Q: The target is a beta-lactamase hydrolase-like protein phosphatase-like domain-containing protein from Alphaproteobacteria.

Target sequence: MDIRQIVEGFAAAPQLAPAEMAEAAAMGFRTILCNRPDGEQPGQPDAAEMEAAARAAGMEFRYLPVFPGAFPGDLIAGMQDALAECDTPILAYCRSGTRSTMLWALAEADKRPVGEIVEAGNRGGYDLQSLVPFLTARS

Starting nanobody, numbered sequentially along the chain: QLQLVESGGGLVQAGGSLRLSCTASGSTGSAGWFRQGPGKEREFVAVISQTGRGTYYVDSVKGRFTISRDNAKNTLYLQMNSLKSEDTAVYYCAAEDPETDIFNYWGKGTRVTVSS

Structure prediction before any mutation:
Amino acid sequence: MDIRQIVEGFAAAPQLAPAEMAEAAAMGFRTILCNRPDGEQPGQPDAAEMEAAARAAGMEFRYLPVFPGAFPGDLIAGMQDALAECDTPILAYCRSGTRSTMLWALAEADKRPVGEIVEAGNRGGYDLQSLVPFLTARS
Amino acid sequence: QLQLVESGGGLVQAGGSLRLSCTASGSTGSAGWFRQGPGKEREFVAVISQTGRGTYYVDSVKGRFTISRDNAKNTLYLQMNSLKSEDTAVYYCAAEDPETDIFNYWGKGTRVTVSS
């Protein structure tokens, strides 16, 4: 697994496999958050398959799909709810981890300085500079 | 380097229809349409997943626009019905970079003008 620590309690990753859910649980993750819409690529595990594997490993699972280019307000609010309600640490994934990190950033913009959000993304290897105007508007 | 070429723009009266096409030089992941109206910033319109099973639309076009794709032809479509003057814009085709989850490949755009 390619785990990208963003902040305490939240990490991002590229697409995970069902067989990796036991490893994620052994690493101490309590929640898997799927940000990848079903059917993006052939051979992609569906969220239902990922959920079954995560729950069999004793973890919570949330499906909160992020379509490329679209961050509507209800999606951001849903992420805020997940961050507040789910057991930590959370491991979120999409295709590369970028959309998971961007959605986290937008959901945290009202709680953290924009500079801290951008720096957290950089630690995980995700460049959030393109989000700065949107983060500033929500902060 | 993936190339995207839009076609199908033109002048249409309000209430009319147009179908936009975007031909890619190769296979794409997720692909979509954006538009830029006069004096406005570029905005998201619609996206479709690589398999075609997932679609998403901006609220202002839901029920009027339909995105589809034909992977055998490497072609993306936007069927635009019940057009309004607010739909006047340059429409851009975009495709996802396979290494990141962002739209890195863009067409040059096709102009749609909706007259009253």

A: All structures and outcomes here are computed, so each verdict reflects a prediction rather than a measured affinity.

Q: What does V47M do to the nanobody?

A: It underperforms in silico. Binder V47 rests against F67 in a target loop, and with methionine the complex cannot be modelled reliably. The longer side chain may fit poorly there.

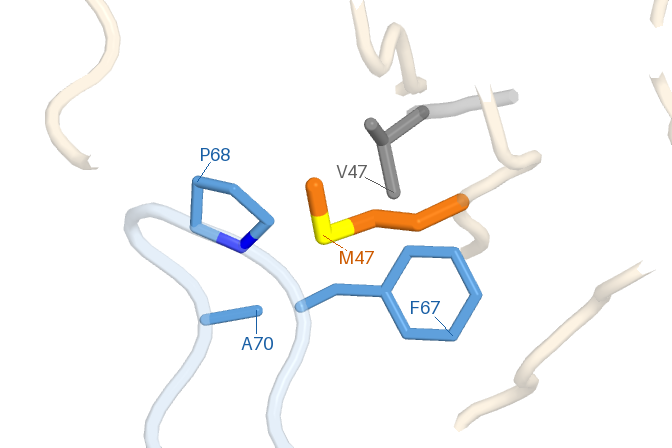
V47M beside target F67, P68 and A70, with the old side chain gray, the new one orange and target residues blue. Only one of the repeated predictions is pictured each time, with dashes for its possible hydrogen bonds; only those that persist from model to model count as bonds in the text.

Q: And T51Q?

A: Predicted affinity falls sharply. Binder T51 hydrogen-bonds to the target's G39 backbone and nestles against G39, Q41 and P42. The mutant has no dependable pose, but glutamine is plausibly too long to sit so close to this loop.

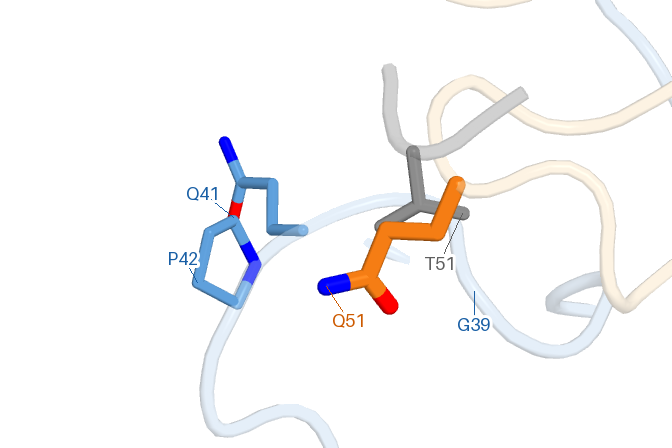
T51Q with target G39, Q41 and P42.

Q: How does T100D fare?

A: It is about level with the parent, which stays. Binder T100 only grazes target R95 and S96, whereas D100 hydrogen-bonds to R95 through its backbone. Other contacts come and go, including a lost salt bridge from binder E96 to target R99, so the effects may cancel.

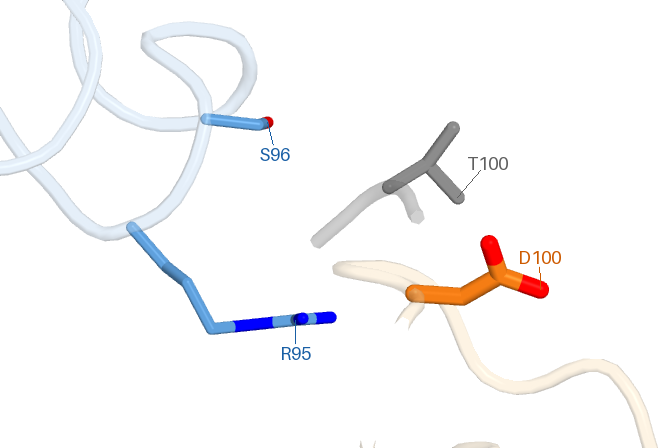
T100D with target R95 and S96.

Q: What about D101Y?

A: This mutant is far inferior by the score. Binder D101 forms salt bridges with target R95 and R99 and hydrogen bonds with R95 and S96. Tyrosine replaces the small carboxylate with a bulky ring that probably does not fit, and no convincing pose emerges.

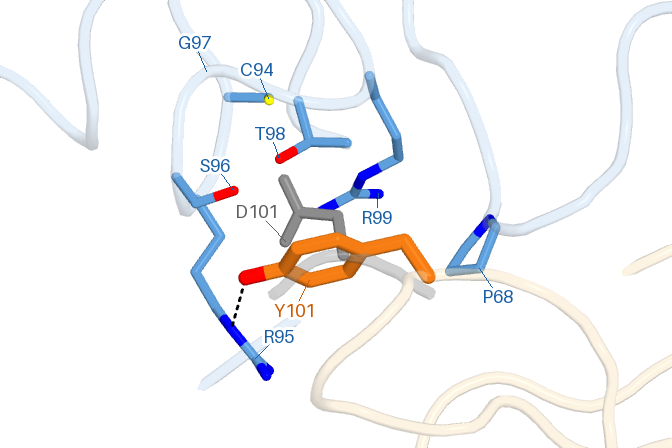
D101Y with target residues including R95, S96 and R99.

Q: What happens with P98E?

A: Predicted affinity rises, and this mutant becomes the parent. Both residues hydrogen-bond to target R95 through the backbone, and binder E96 loses its salt bridge to target R99, so the contacts don't explain the gain. A freer backbone or extra negative charge near the arginine might help.

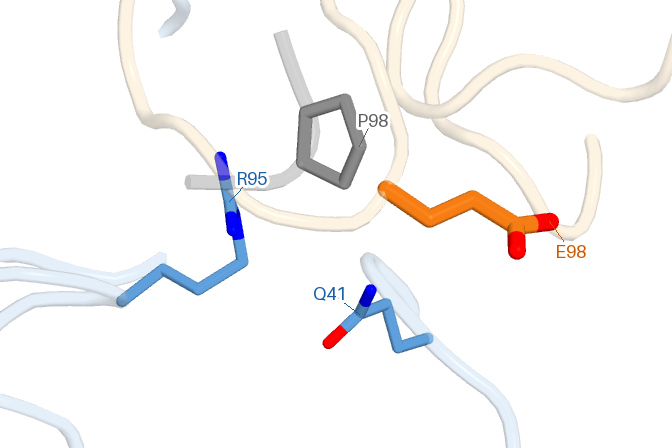
P98E with target Q41 and R95.

Q: How does Y56R compare with that parent?

A: It underperforms in silico. Binder Y56 lies against target F67 and A70, while arginine keeps only F67. The backbone hydrogen bond between binder Q50 and target E40 also disappears. An aromatic ring seems to suit this nonpolar patch better than a charge.

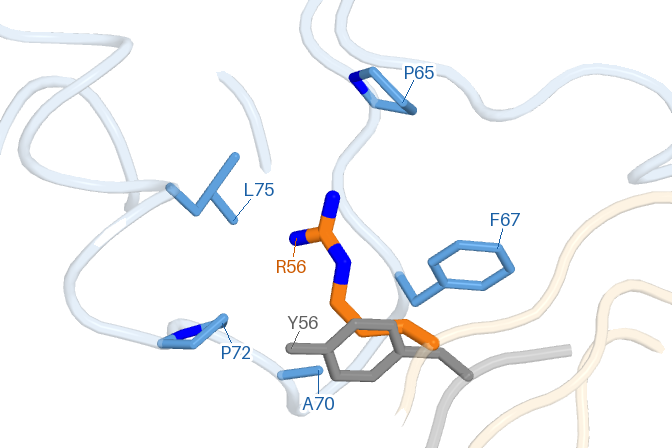
Y56R with target residues including F67, A70 and P72.

Q: And R53K?

A: Predicted affinity is essentially unchanged, so the parent stays. Binder R53 forms a salt bridge with target D46 in the starting model, but in this parent it merely brushes D46 and G39. Lysine still brushes G39, and there is apparently little to lose.

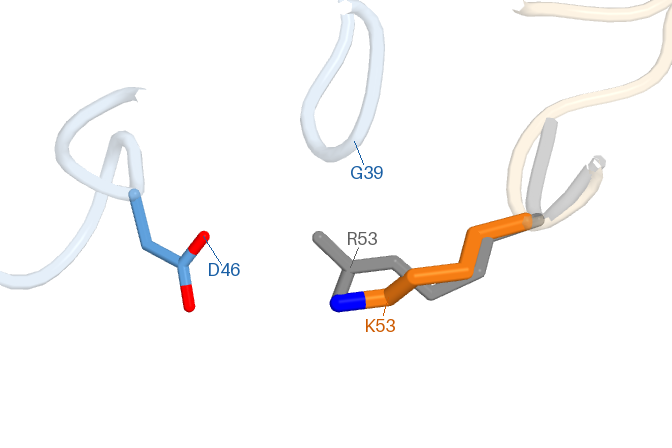
R53K with target G39 and D46.

Q: What does G54F do?

A: The mutant is inferior by the score. Binder G54 scarcely reaches target F67, while phenylalanine presses against D38, G39 and F67. However, binder F44 loses contact with target G69, suggesting that the added bulk shifts the fit elsewhere.

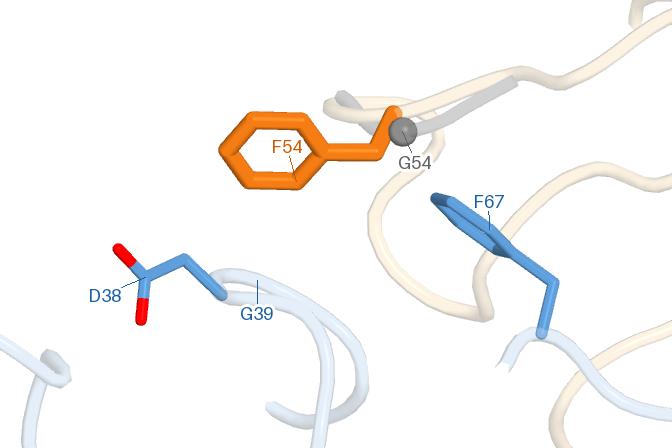
G54F with target D38, G39 and F67.

Q: What about G54E?

A: Predicted affinity drops steeply. Glycine's faint contact with target F67 gives way to a complex too uncertain to interpret. Crowding may contribute, as may repulsion from the target's nearby D38 and E40.

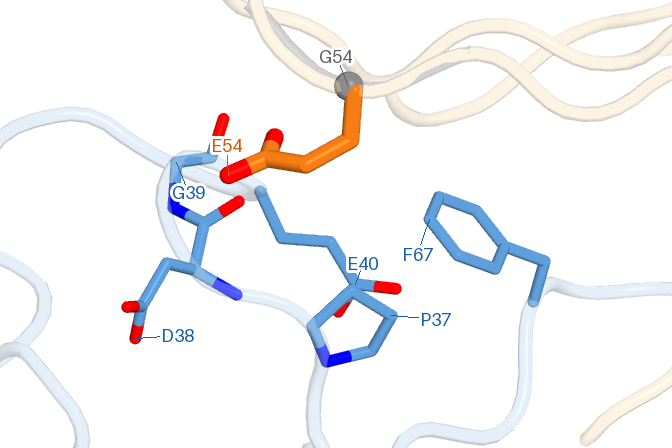
G54E laid onto the parent's pose, with target P37, D38, G39, E40 and F67.

Q: How does D97T fare?

A: It underperforms in silico. Binder D97 only skims target R95 in this parent, and threonine gains a backbone hydrogen bond to it. Among other shifts, though, binder F44, Q50 and Y56 lose contacts with target G69, E40 and A70, respectively. Aspartate may help shape its own loop.

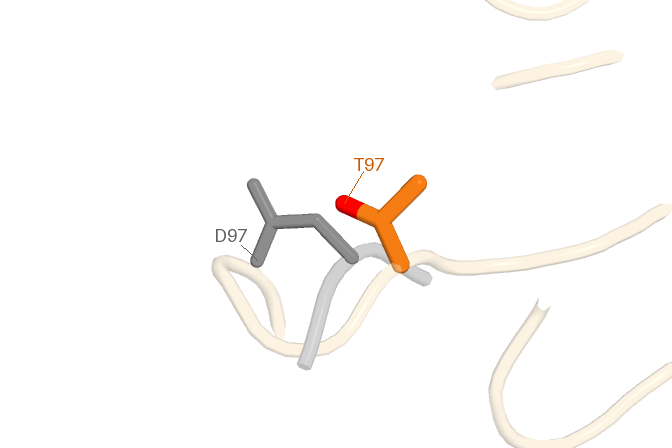
D97T, with no target residue near enough to draw.

Q: And D101E?

A: Predicted affinity falls. Glutamate keeps the salt bridges to target R95 and R99, but loses the hydrogen bonds to the R95 and S96 backbones and approaches the like-charged target E40. One extra methylene seems to misplace the carboxylate.

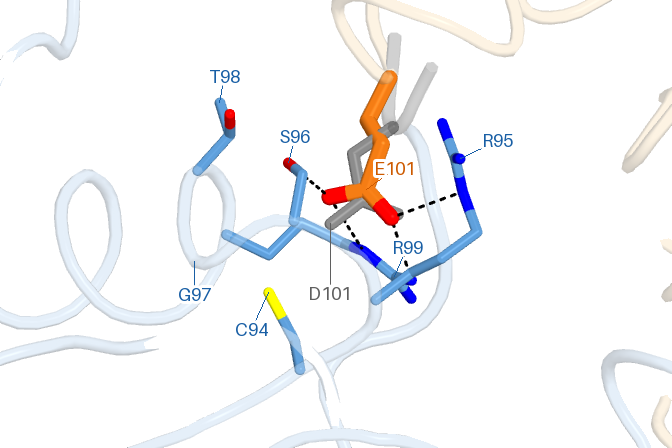
D101E with target residues C94 through R99.

Q: What comes of G29L?

A: It outperforms the parent by a wide margin in silico and is carried forward. Binder G29 has no consistent target contact, whereas leucine leans on target R95. Arginine has a nonpolar stretch below its charged tip, and covering that may account for the gain.

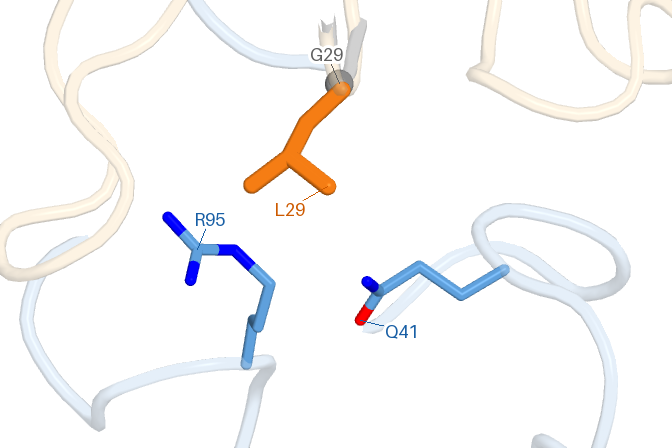
G29L with target Q41 and R95.

Q: What does G54A do in that background?

A: It is superior by the score and joins the parent. Where glycine grazes only target F67, alanine lightly touches P37, D38 and G39 too. A methyl group may fill a small gap or steady the backbone without the crowding of larger side chains.

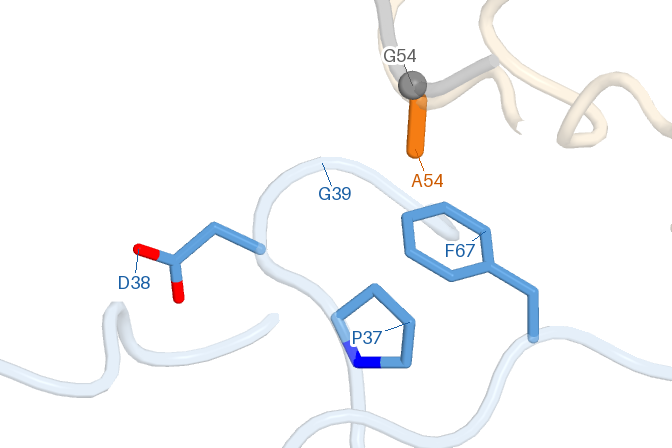
G54A with target P37, D38, G39 and F67.

Q: How about D101S?

A: It roughly ties by the score and is not kept. Serine gives up the salt bridges to target R95 and R99, but hydrogen-bonds to R95 and S96 and contacts T98. Set beside tyrosine and glutamate, this suggests that a compact polar group matters more than charge, although those mutants have different parents.

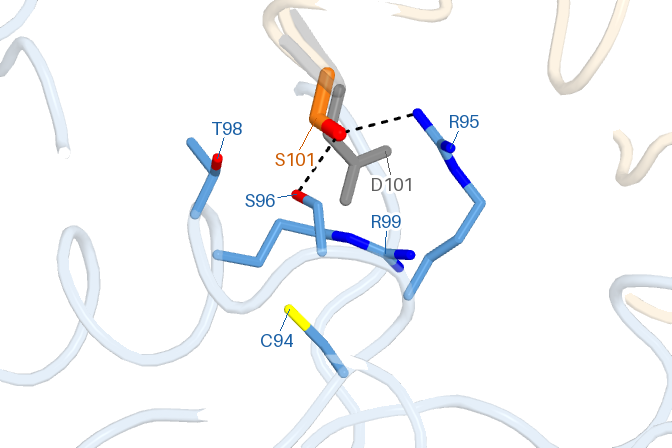
D101S with target C94, R95, S96, T98 and R99.

Q: And D97E?

A: It underperforms heavily in silico. In this parent, the backbone of binder D97 hydrogen-bonds to target R95, while glutamate makes no lasting contact. Binder L29 also leaves R95, and binder Q50 and T100 lose backbone hydrogen bonds. Since the charge is unchanged, altered loop geometry is a likelier cause.

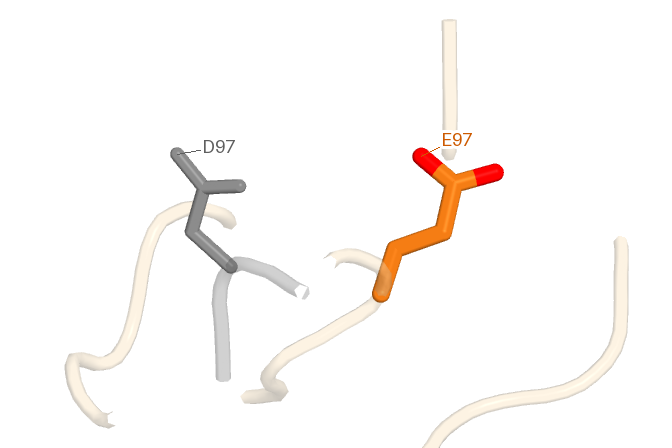
D97E with the parent laid onto the mutant's pose and no target residue near enough to draw.

Q: What does Q50E do?

A: Predicted affinity holds about steady, and the parent is retained. Both residues hydrogen-bond to target Q41 and pair backbone to backbone with target E40. That pairing needs no particular side chain, which may explain the tolerance.

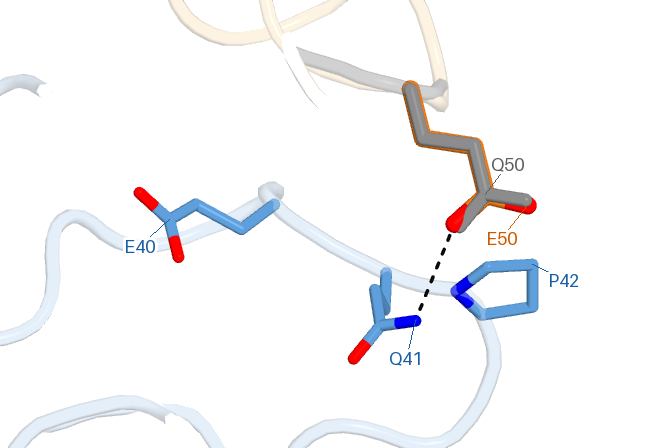
Q50E with target E40, Q41 and P42.

Q: How does A54R fare?

A: It is far inferior by the score. Alanine's light touches give way to firmer contact with target D38 and F67, while binder I102 comes off target T98. As with phenylalanine, bulk here appears to disturb another part of the interface.

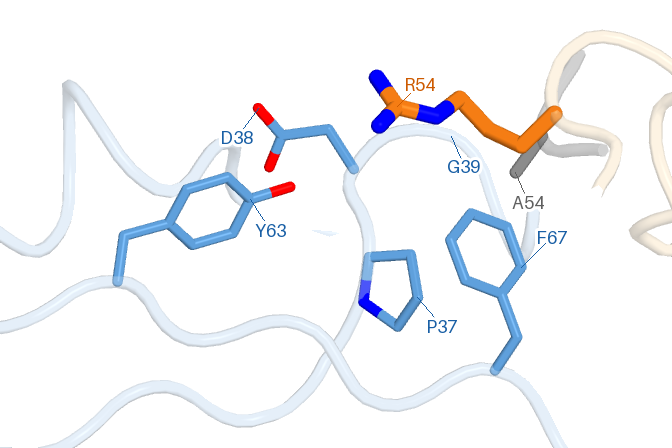
A54R with target P37, D38, G39, Y63 and F67.

Q: Which design comes out on top?

A: The one carrying G29L, G54A and P98E. It far outperforms the starting nanobody in silico, and its interface is predicted with confidence.

Final sequence: QLQLVESGGGLVQAGGSLRLSCTASGSTLSAGWFRQGPGKEREFVAVISQTGRATYYVDSVKGRFTISRDNAKNTLYLQMNSLKSEDTAVYYCAAEDEETDIFNYWGKGTRVTVSS

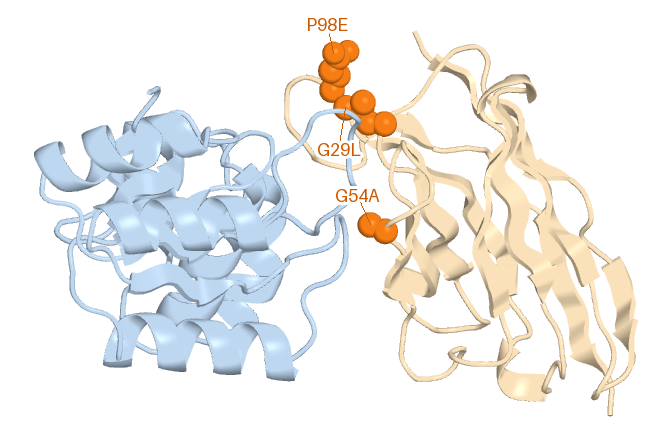
The final complex, with the target pale blue, the binder pale orange and the side chains that differ from the start as orange spheres.

Q: What does this target want from a binder?

A: The predictions favor engaging three patches. Around target R95 and the helical T98 and R99, they favor leucine at binder position 29 together with an acidic loop. Binder E96 and D101 supply salt bridges, and D97 and E98 supply backbone hydrogen bonds. Position 97 prefers aspartate to threonine or glutamate, while 101 suits a short polar residue, aspartate or serine.

At the target's F67 to A70 loop, the models use nonpolar and aromatic side chains: binder F44, V47, Y56 and F103. Only 47 and 56 are probed by mutation, and each prefers its original residue.

Along the target's G39 to P42 loop, they favor hydrogen bonds to the backbone from binder S49, Q50 and T51, with a compact threonine at 51 and a small alanine at 54. Conservative swaps at 50 and 53 are tolerated.

The predictions argue against longer side chains at binder positions 47, 51, 97 and 101, arginine at 56 and anything large at 54. Neither a preserved charge nor added contacts guarantee that predicted affinity holds.